# Mutations in a nanobody designed against glycine cleavage system H protein

The starting design was a nanobody (VHH) modelled against a loop and a neighbouring helical surface of the glycine cleavage system H protein from Bacillota. Every structure and binding outcome described here was predicted by computation, not measured.

Target sequence: MAVEQPQQWRVPEDRRYDDRHQWYLLIGSTVTVGITDYTQDTAGDILYLSVPRVGARIQAGEPMGSVESGKWVGQIYAPFDGVVVDANPRVEEDPQLLNRDPYGAGWICKIRPNRSEDVHRLLSPREYQALLLSLAAGSAH

Starting design: QLQLVESGGGLVQAGGSMRLSCAASRNTFFIFMGWHRQAPGKQRELVAKIGSLSIDYADSVKGRFTISRDNTKNTVYLQMNSLKVEDTAVYYCAALSGDDLSFYWGQGTQVTVSS

In silico complex, binder last:
Amino acid sequence: MAVEQPQQWRVPEDRRYDDRHQWYLLIGSTVTVGITDYTQDTAGDILYLSVPRVGARIQAGEPMGSVESGKWVGQIYAPFDGVVVDANPRVEEDPQLLNRDPYGAGWICKIRPNRSEDVHRLLSPREYQALLLSLAAGSAH
Amino acid sequence: QLQLVESGGGLVQAGGSMRLSCAASRNTFFIFMGWHRQAPGKQRELVAKIGSLSIDYADSVKGRFTISRDNTKNTVYLQMNSLKVEDTAVYYCAALSGDDLSFYWGQGTQVTVSS
Repeated sequence: MAVEQPQQWRVPEDRRYDDRHQWYLLIGSTVTVGITDYTQDTAGDILYLSVPRVGARIQAGEPMGSVESGKWVGQIYAPFDGVVVDANPRVEEDPQLLNRDPYGAGWICKIRPNRSEDVHRLLSPREYQALLLSLAAGSAH
Repeated sequence: QLQLVESGGGLVQAGGSMRLSCAASRNTFFIFMGWHRQAPGKQRELVAKIGSLSIDYADSVKGRFTISRDNTKNTVYLQMNSLKVEDTAVYYCAALSGDDLSFYWGQGTQVTVSS
């Protein structure tokens, strides 16, 4: 057992992730999207959130929303081509839900991918944990 | 054990262009590949990173540098245009392997930009 803990951010085992620090939970043909514990922790208290509108067509790599804290402004990115089928009204009214419960009540939107196989490009929890460890090892800041 | 081998460095005049290549010794899934650099007296910094869904650049190189990868050759490239003296550094290839979840560095290649 290592003497020092490698990191403090939670990575639930029941969902997938990407290299932009978003999580994705597939239920049926629908993917729920949110930000990870890493993002909410590094952003600080979230003050504003722009969620995607229901019915919007999204394209891989394009912004579909935004997150703003006192010290940071970031984008919410589409992981693959698809359509937004649900948006969380609670996070619009209470953006700090992203800080308090990023993996639960802090979900942002649900999307239906154009190609179901695109979900396989998402990182596993272990792959995402390795990515987070690489940030702590000084590969990038 | 995975090895990363950089090539393409050298001496170039300011305003010029140079292309760096980094070949991986094994065909493996890479969570990301990228380039870092370390100038004399400075800390190593990220230059560019390419993952499955994203490409990221340091602010100082946006619009001038382009990262790309050829997965069939396990190779990542850094096209550097409009080079400045400030771009002088040792450039290191980096990769996070999905197969063993380990981070790898190349040995580095010197890029020197003369005015």

Residues are numbered sequentially along each chain, not by an antibody scheme, and belong to the binder unless labelled as target residues.

In CDR2, S52 made a backbone hydrogen bond to target D19, L53 rested against target D18 and P79, and S54 hydrogen-bonded to target D19 while touching target R20. In CDR1, I31 met target L123 and E127, and F32 met target L131. CDR3 followed the helix, with L96 against target A130 and L131, L101 against target R126, E127 and A130, and F103 against target S134.

Each design was made from, and compared with, the best one so far, called the incumbent.

## L101A

L101A was a much poorer predicted binder than the starting design. Leucine had lain across target R126, E127 and A130, whereas the alanine design could not be placed reliably. A lone methyl group was probably too short to cover this stretch of helix.

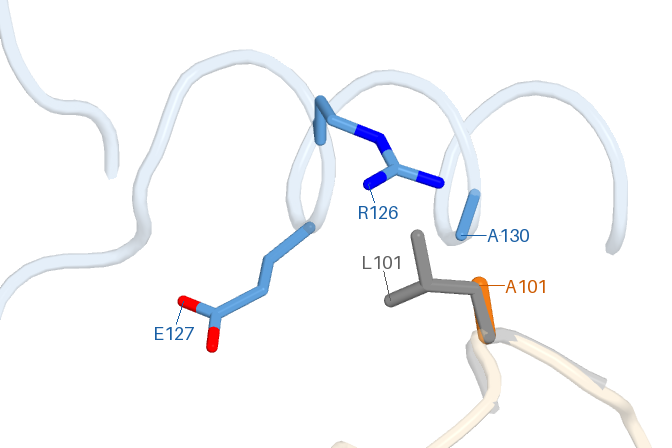
L101A overlaid on the earlier pose, with the old side chain in gray, the new one in orange, and target R126, E127 and A130 in blue. Each close-up shows one of several predicted models, with close polar atoms joined by dashes; some don't hold up in repeat predictions, and the text doesn't count them.

## S52R

S52R was a better predicted binder and became the incumbent. Arginine kept the backbone hydrogen bond to target D19 and added another to target R121. It also lay against target L123 and formed a salt bridge with target E127, suggesting that its length and positive charge helped CDR2 reach the helix.

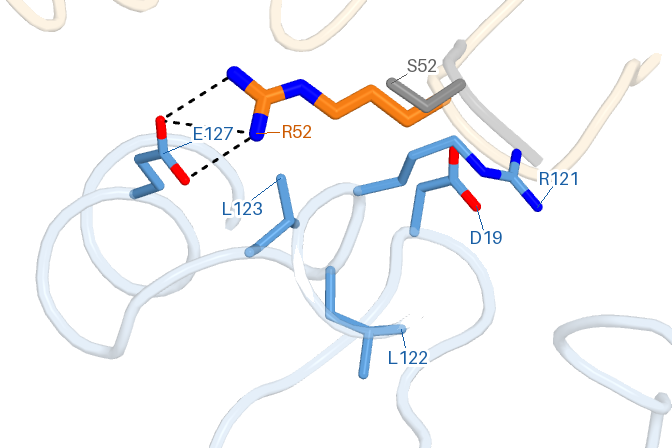
S52R with target D19, R121, L122, L123 and E127.

## F103Y

F103Y gave a comparable predicted binder and was not kept. In the incumbent, F103 no longer had a consistent contact, and tyrosine only grazed target S134. The added hydroxyl apparently had little to offer at this edge of the interface.

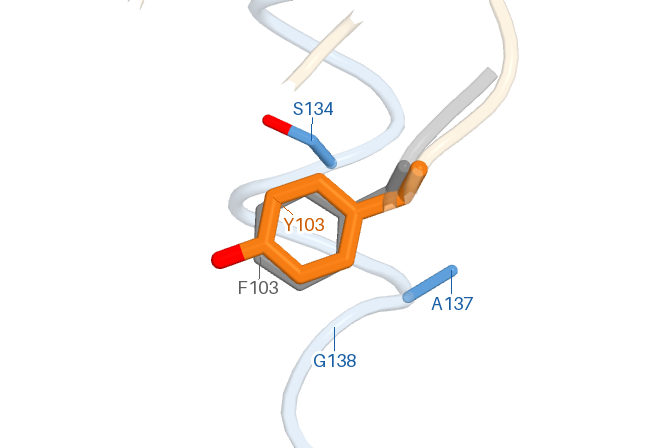
F103Y near target S134, A137 and G138.

## R52G

With R52G, the design was a poorer predicted binder. Glycine preserved the backbone hydrogen bond to target D19, and S54 gained one, but the contacts with target R121, L123 and E127 disappeared. Backbone bonding to the loop seemingly could not replace arginine's reach.

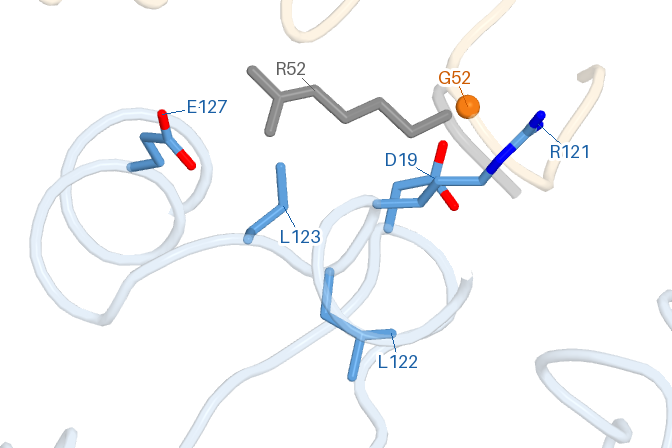
R52G with target D19, R121, L122, L123 and E127.

## G51R+L101E

G51R+L101E was a far poorer predicted binder, with no dependable placement on the target. G51 in CDR2 had only brushed target D19, and arginine may have been too bulky there. Glutamate put a negative charge where leucine had touched acidic target E127. Either mutation could have been responsible.

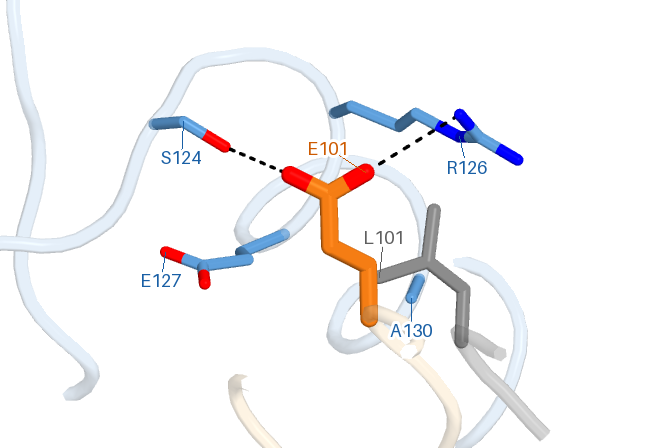
L101E with target S124, R126, E127 and A130.

## L53W+F103Q

L53W+F103Q produced a better predicted binder, and both mutations were carried forward. Where leucine had touched target D18 and P79, tryptophan spread over target D18, D19, L122 and L123, with backbone hydrogen bonds to target D19 and R20. Q103 scarcely reached target S134.

The pose shifted, bringing F32 against target L131 and giving S54 a backbone hydrogen bond to target D19. R52 lost target L123 and its salt bridge, and exchanged its earlier bond with target R121 for one to that residue's backbone. The broad indole ring offered a plausible explanation for the gain, although neither mutation was made alone.

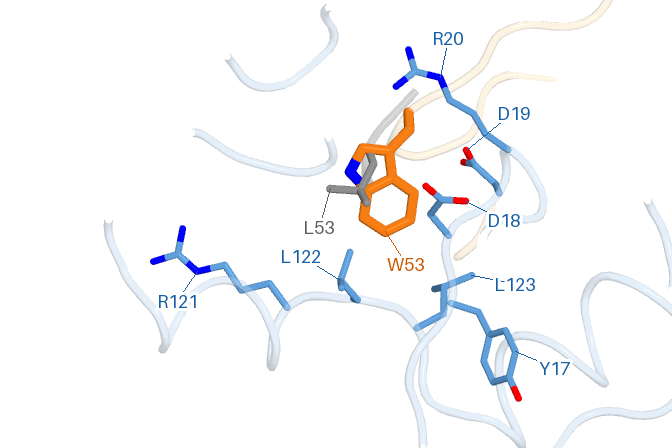
L53W among target Y17 to R20 and R121 to L123.

## Y57R

Y57R left predicted binding essentially unchanged, and the incumbent stood. Neither tyrosine nor arginine held a lasting target contact from this CDR2 position, so the new charge presumably found no partner.

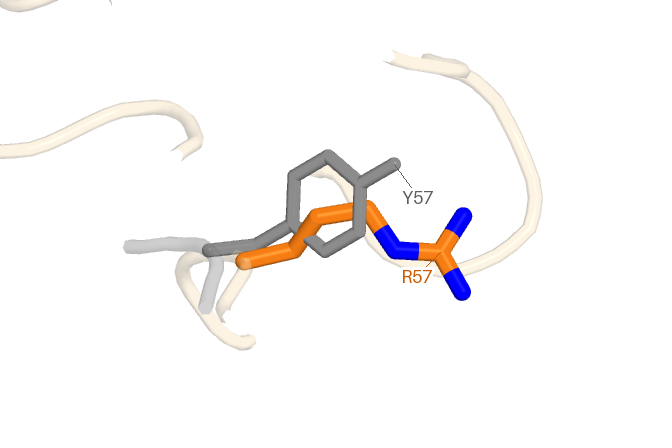
Y57R, with no target residue close enough to draw.

## S54N

The S54N design was a poorer predicted binder. Asparagine retained the backbone hydrogen bond to target D19 and leaned on target D19 and R20, but lost serine's additional hydrogen bond to the aspartate. The short hydroxyl probably suited that carboxylate's position better than the longer amide did.

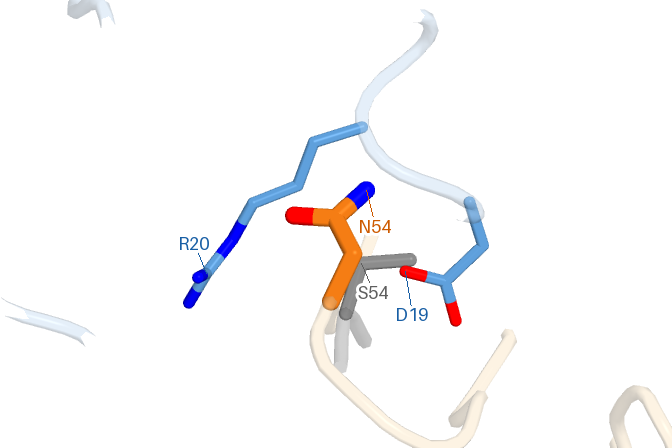
S54N beside target D19 and R20.

## W53A+L101A

W53A+L101A gave a much poorer predicted binder for which no reliable pose emerged. The mutations removed both the ring spanning target D18 and L123 and the leucine covering the helix. Since L101A had already been very damaging alone, the cost of W53A could not be separated out.

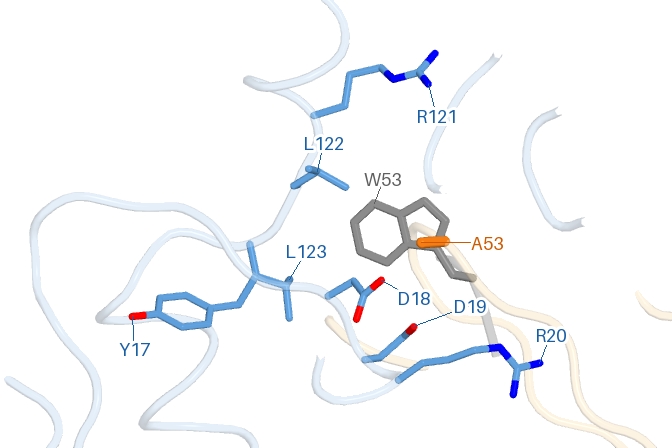
W53A among target Y17 to R20 and R121 to L123.

## L101W

L101W was a far poorer predicted binder. Leucine's contacts with target R126, E127 and A130 gave way to an uncertain pose. With alanine and tryptophan both disfavored, the site appeared to need a particular size and shape as well as a nonpolar side chain.

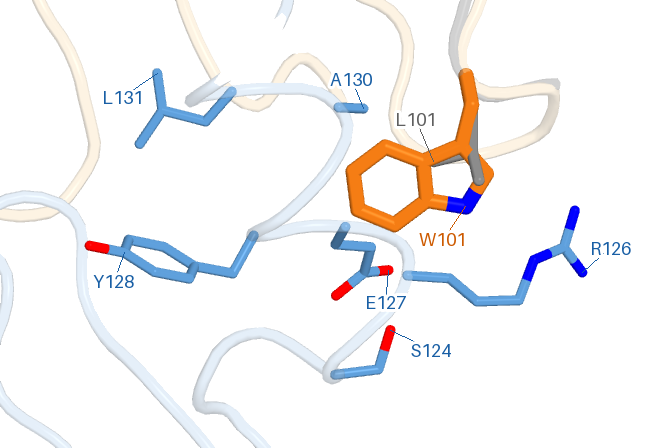
L101W overlaid on the earlier pose, near target R126, E127, Y128, A130 and L131.

## W53V

W53V made the design a poorer predicted binder. Valine kept the contact with target D18 and the backbone hydrogen bond to target R20, but lost target D19, L122 and L123. As the pose shifted, S54 lost its backbone bond and F32 left target S134. R52 regained its salt bridge with target E127, which apparently did not compensate.

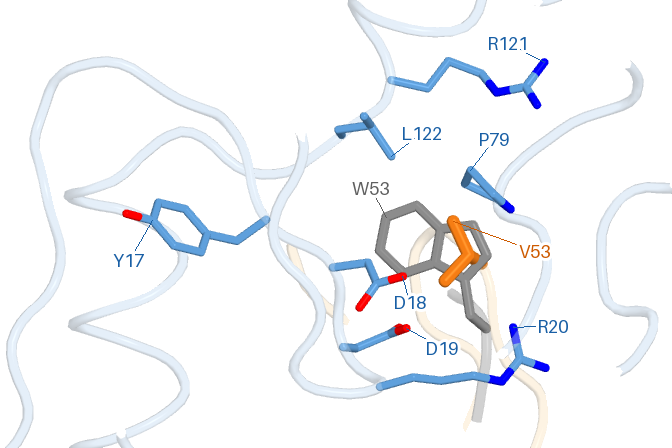
W53V with target Y17 to R20, P79, R121 and L122.

## W53Y

W53Y was a much poorer predicted binder. Tyrosine kept the backbone hydrogen bonds and added a bond to the backbone of target P79, but did not cover target L122 and L123, although F29 picked up the latter. An aromatic ring alone seemed insufficient. The contacts did not explain why tyrosine cost more than valine.

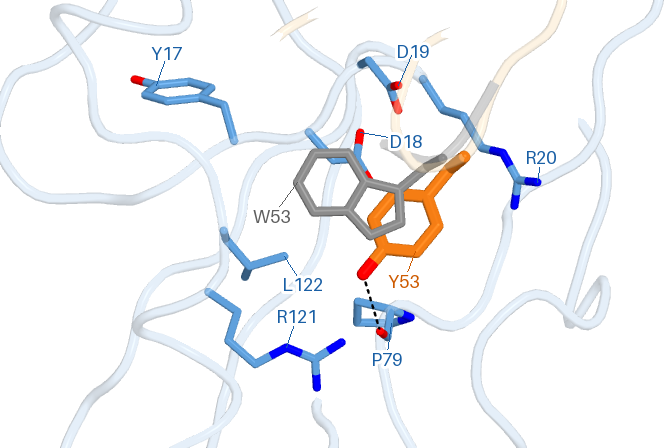
W53Y with target Y17 to R20, P79, R121 and L122.

## S54I

S54I yielded a poorer predicted binder. Isoleucine touched target D19 and kept the backbone bond, but had no hydroxyl to offer the carboxylate. Neighbouring W53 also lost target L122 and its backbone bond to target R20. Despite new contacts by F29, F32 and W53, the result echoed S54N, again pointing to serine's hydrogen bond.

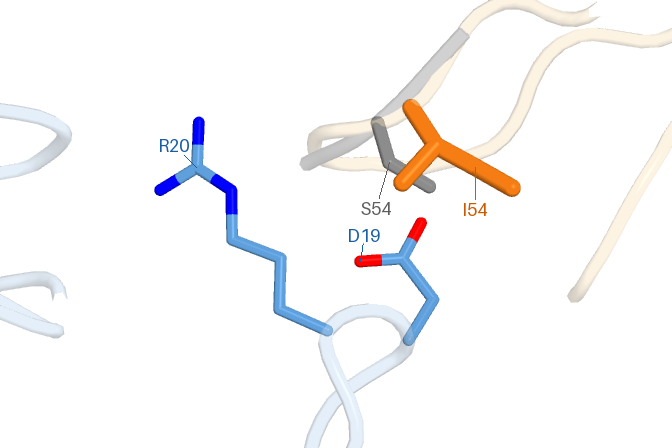
S54I beside target D19 and R20.

## W53R

With W53R, the design was a far poorer predicted binder. Arginine lay against target D18, R20 and P79 and bonded to the proline's backbone, but formed no salt bridge with the nearby aspartates. F32 also lost target L131. Like valine and tyrosine, arginine missed target L122 and L123, a likely shared weakness.

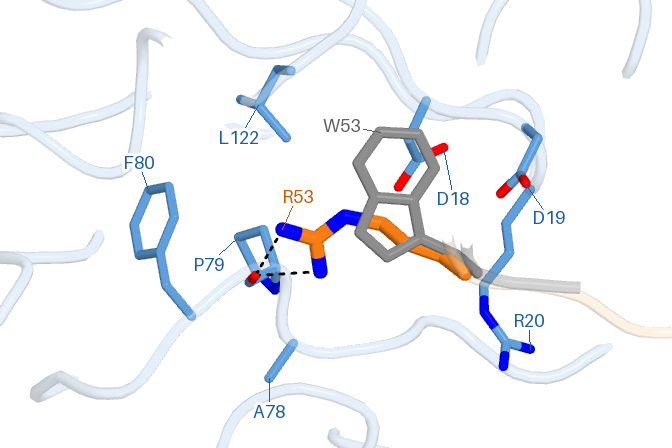
W53R with target D18 to R20, A78 to F80 and L122.

## F32W

F32W was a better predicted binder and became the incumbent. Phenylalanine in CDR1 had rested on target L131 and S134. Tryptophan gave up the leucine contact but stayed against the serine and hydrogen-bonded to it. The indole NH, a donor that phenylalanine lacks, probably suited this polar spot on the helix.

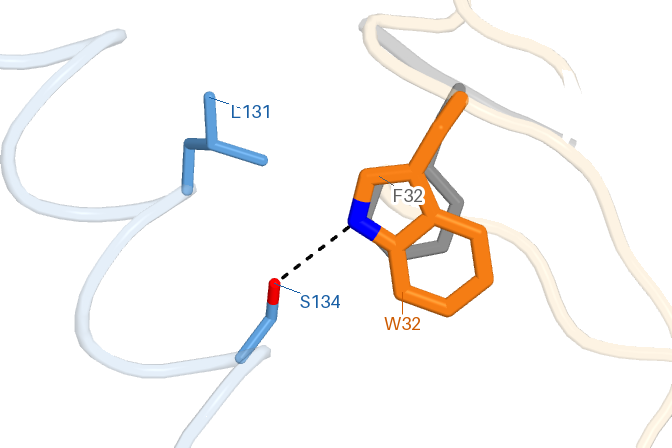
F32W beside target L131 and S134.

## G51S

G51S gave a much poorer predicted binder. Serine formed a hydrogen bond with target D19, which glycine had only skimmed, but R52, W53 and S54 all lost their backbone bonds to that aspartate. Even a small side chain appeared to disrupt the way CDR2 cradled it.

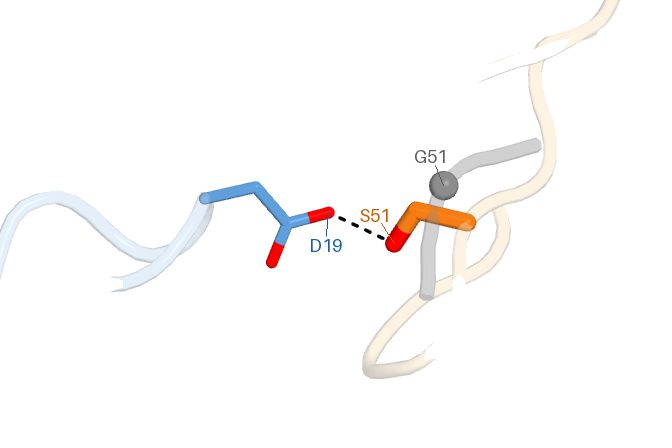
G51S beside target D19.

## K49L+W53N

K49L+W53N was a far poorer predicted binder. Position 49 in CDR2 made only glancing contact with target L135 as either residue. N53 hydrogen-bonded to target D19 and R20 but lost tryptophan's coverage of target D18, L122 and L123. That loss was the likelier cause, though K49L was never tested alone.

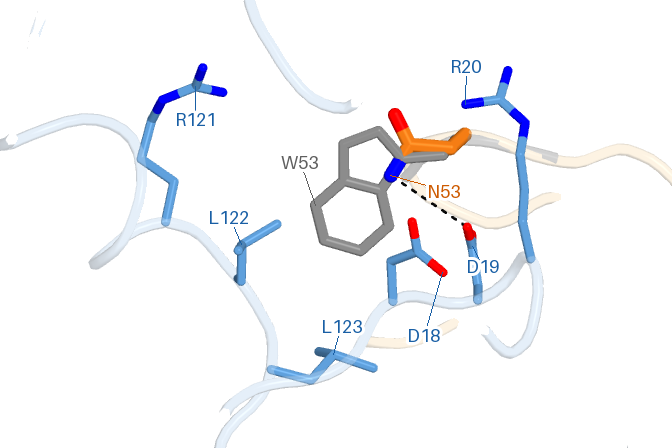
W53N among target D18 to R20 and R121 to L123.

## W53H+L101H

W53H+L101H produced a much poorer predicted binder that adopted a different pose. H53 engaged target D19 and R20 but neither target L122 nor L123. H101 hydrogen-bonded to target R16, E127 and the target H120 backbone, leaving target R126 and A130. The new polar contacts apparently did not repay the lost nonpolar ones, but neither mutation could be singled out.

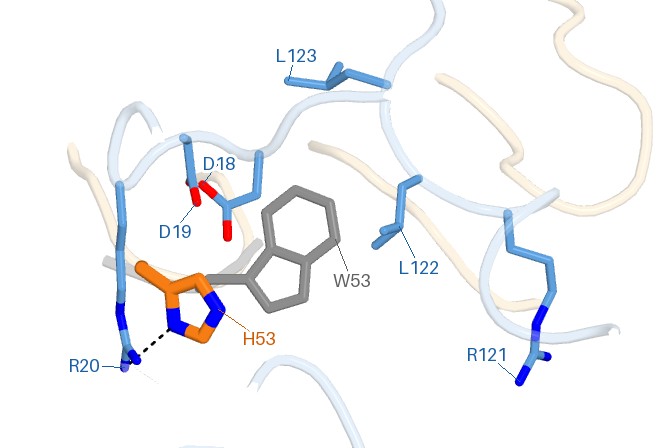
W53H among target D18 to R20 and R121 to L123.

## F32W+S52R+L53W+F103Q

The best design overall carried F32W+S52R+L53W+F103Q and was a far better predicted binder than the starting design.

Final design: QLQLVESGGGLVQAGGSMRLSCAASRNTFFIWMGWHRQAPGKQRELVAKIGRWSIDYADSVKGRFTISRDNTKNTVYLQMNSLKVEDTAVYYCAALSGDDLSQYWGQGTQVTVSS

Its interface was modelled with confidence and included a hydrogen bond from framework Q43 to target H141. R52 bonded to the backbone of target R121 but sat near that residue's like charge, a possible liability.

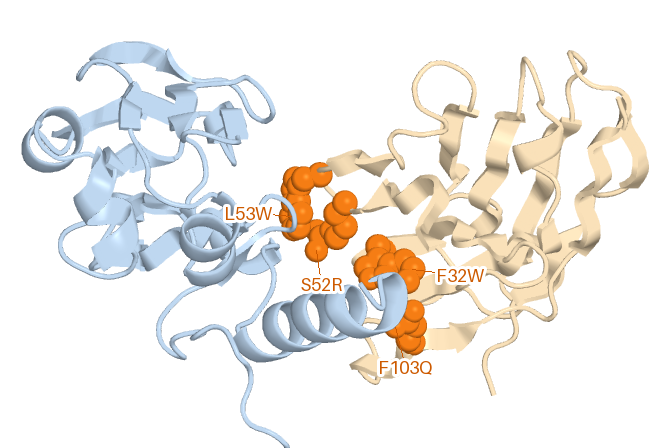
The final complex, with the target in pale blue, the binder in pale orange and the side chains that differ from the start as orange spheres.

Against this target, the predictions favored a CDR2 that held target D19 through backbone hydrogen bonds from positions 52 to 54, with glycine at 51, a long arginine at 52 and serine's small hydroxyl at 54. At 53 they favored tryptophan, broad enough to span the target loop and target L122 and L123. Along the helix, they favored a mid-sized nonpolar leucine at 101 and an aromatic hydrogen-bond donor at 32. I31 and L96 supplied further nonpolar contact but were not varied, and single mutations at 57 and 103 made little difference.

The changes to avoid, by these predictions, were adding a side chain at 51, replacing W53 or S54, and making L101 much smaller, much larger or probably polar. An extra hydrogen bond was a poor trade when it cost the grip on target D19 or the coverage of the target's leucines.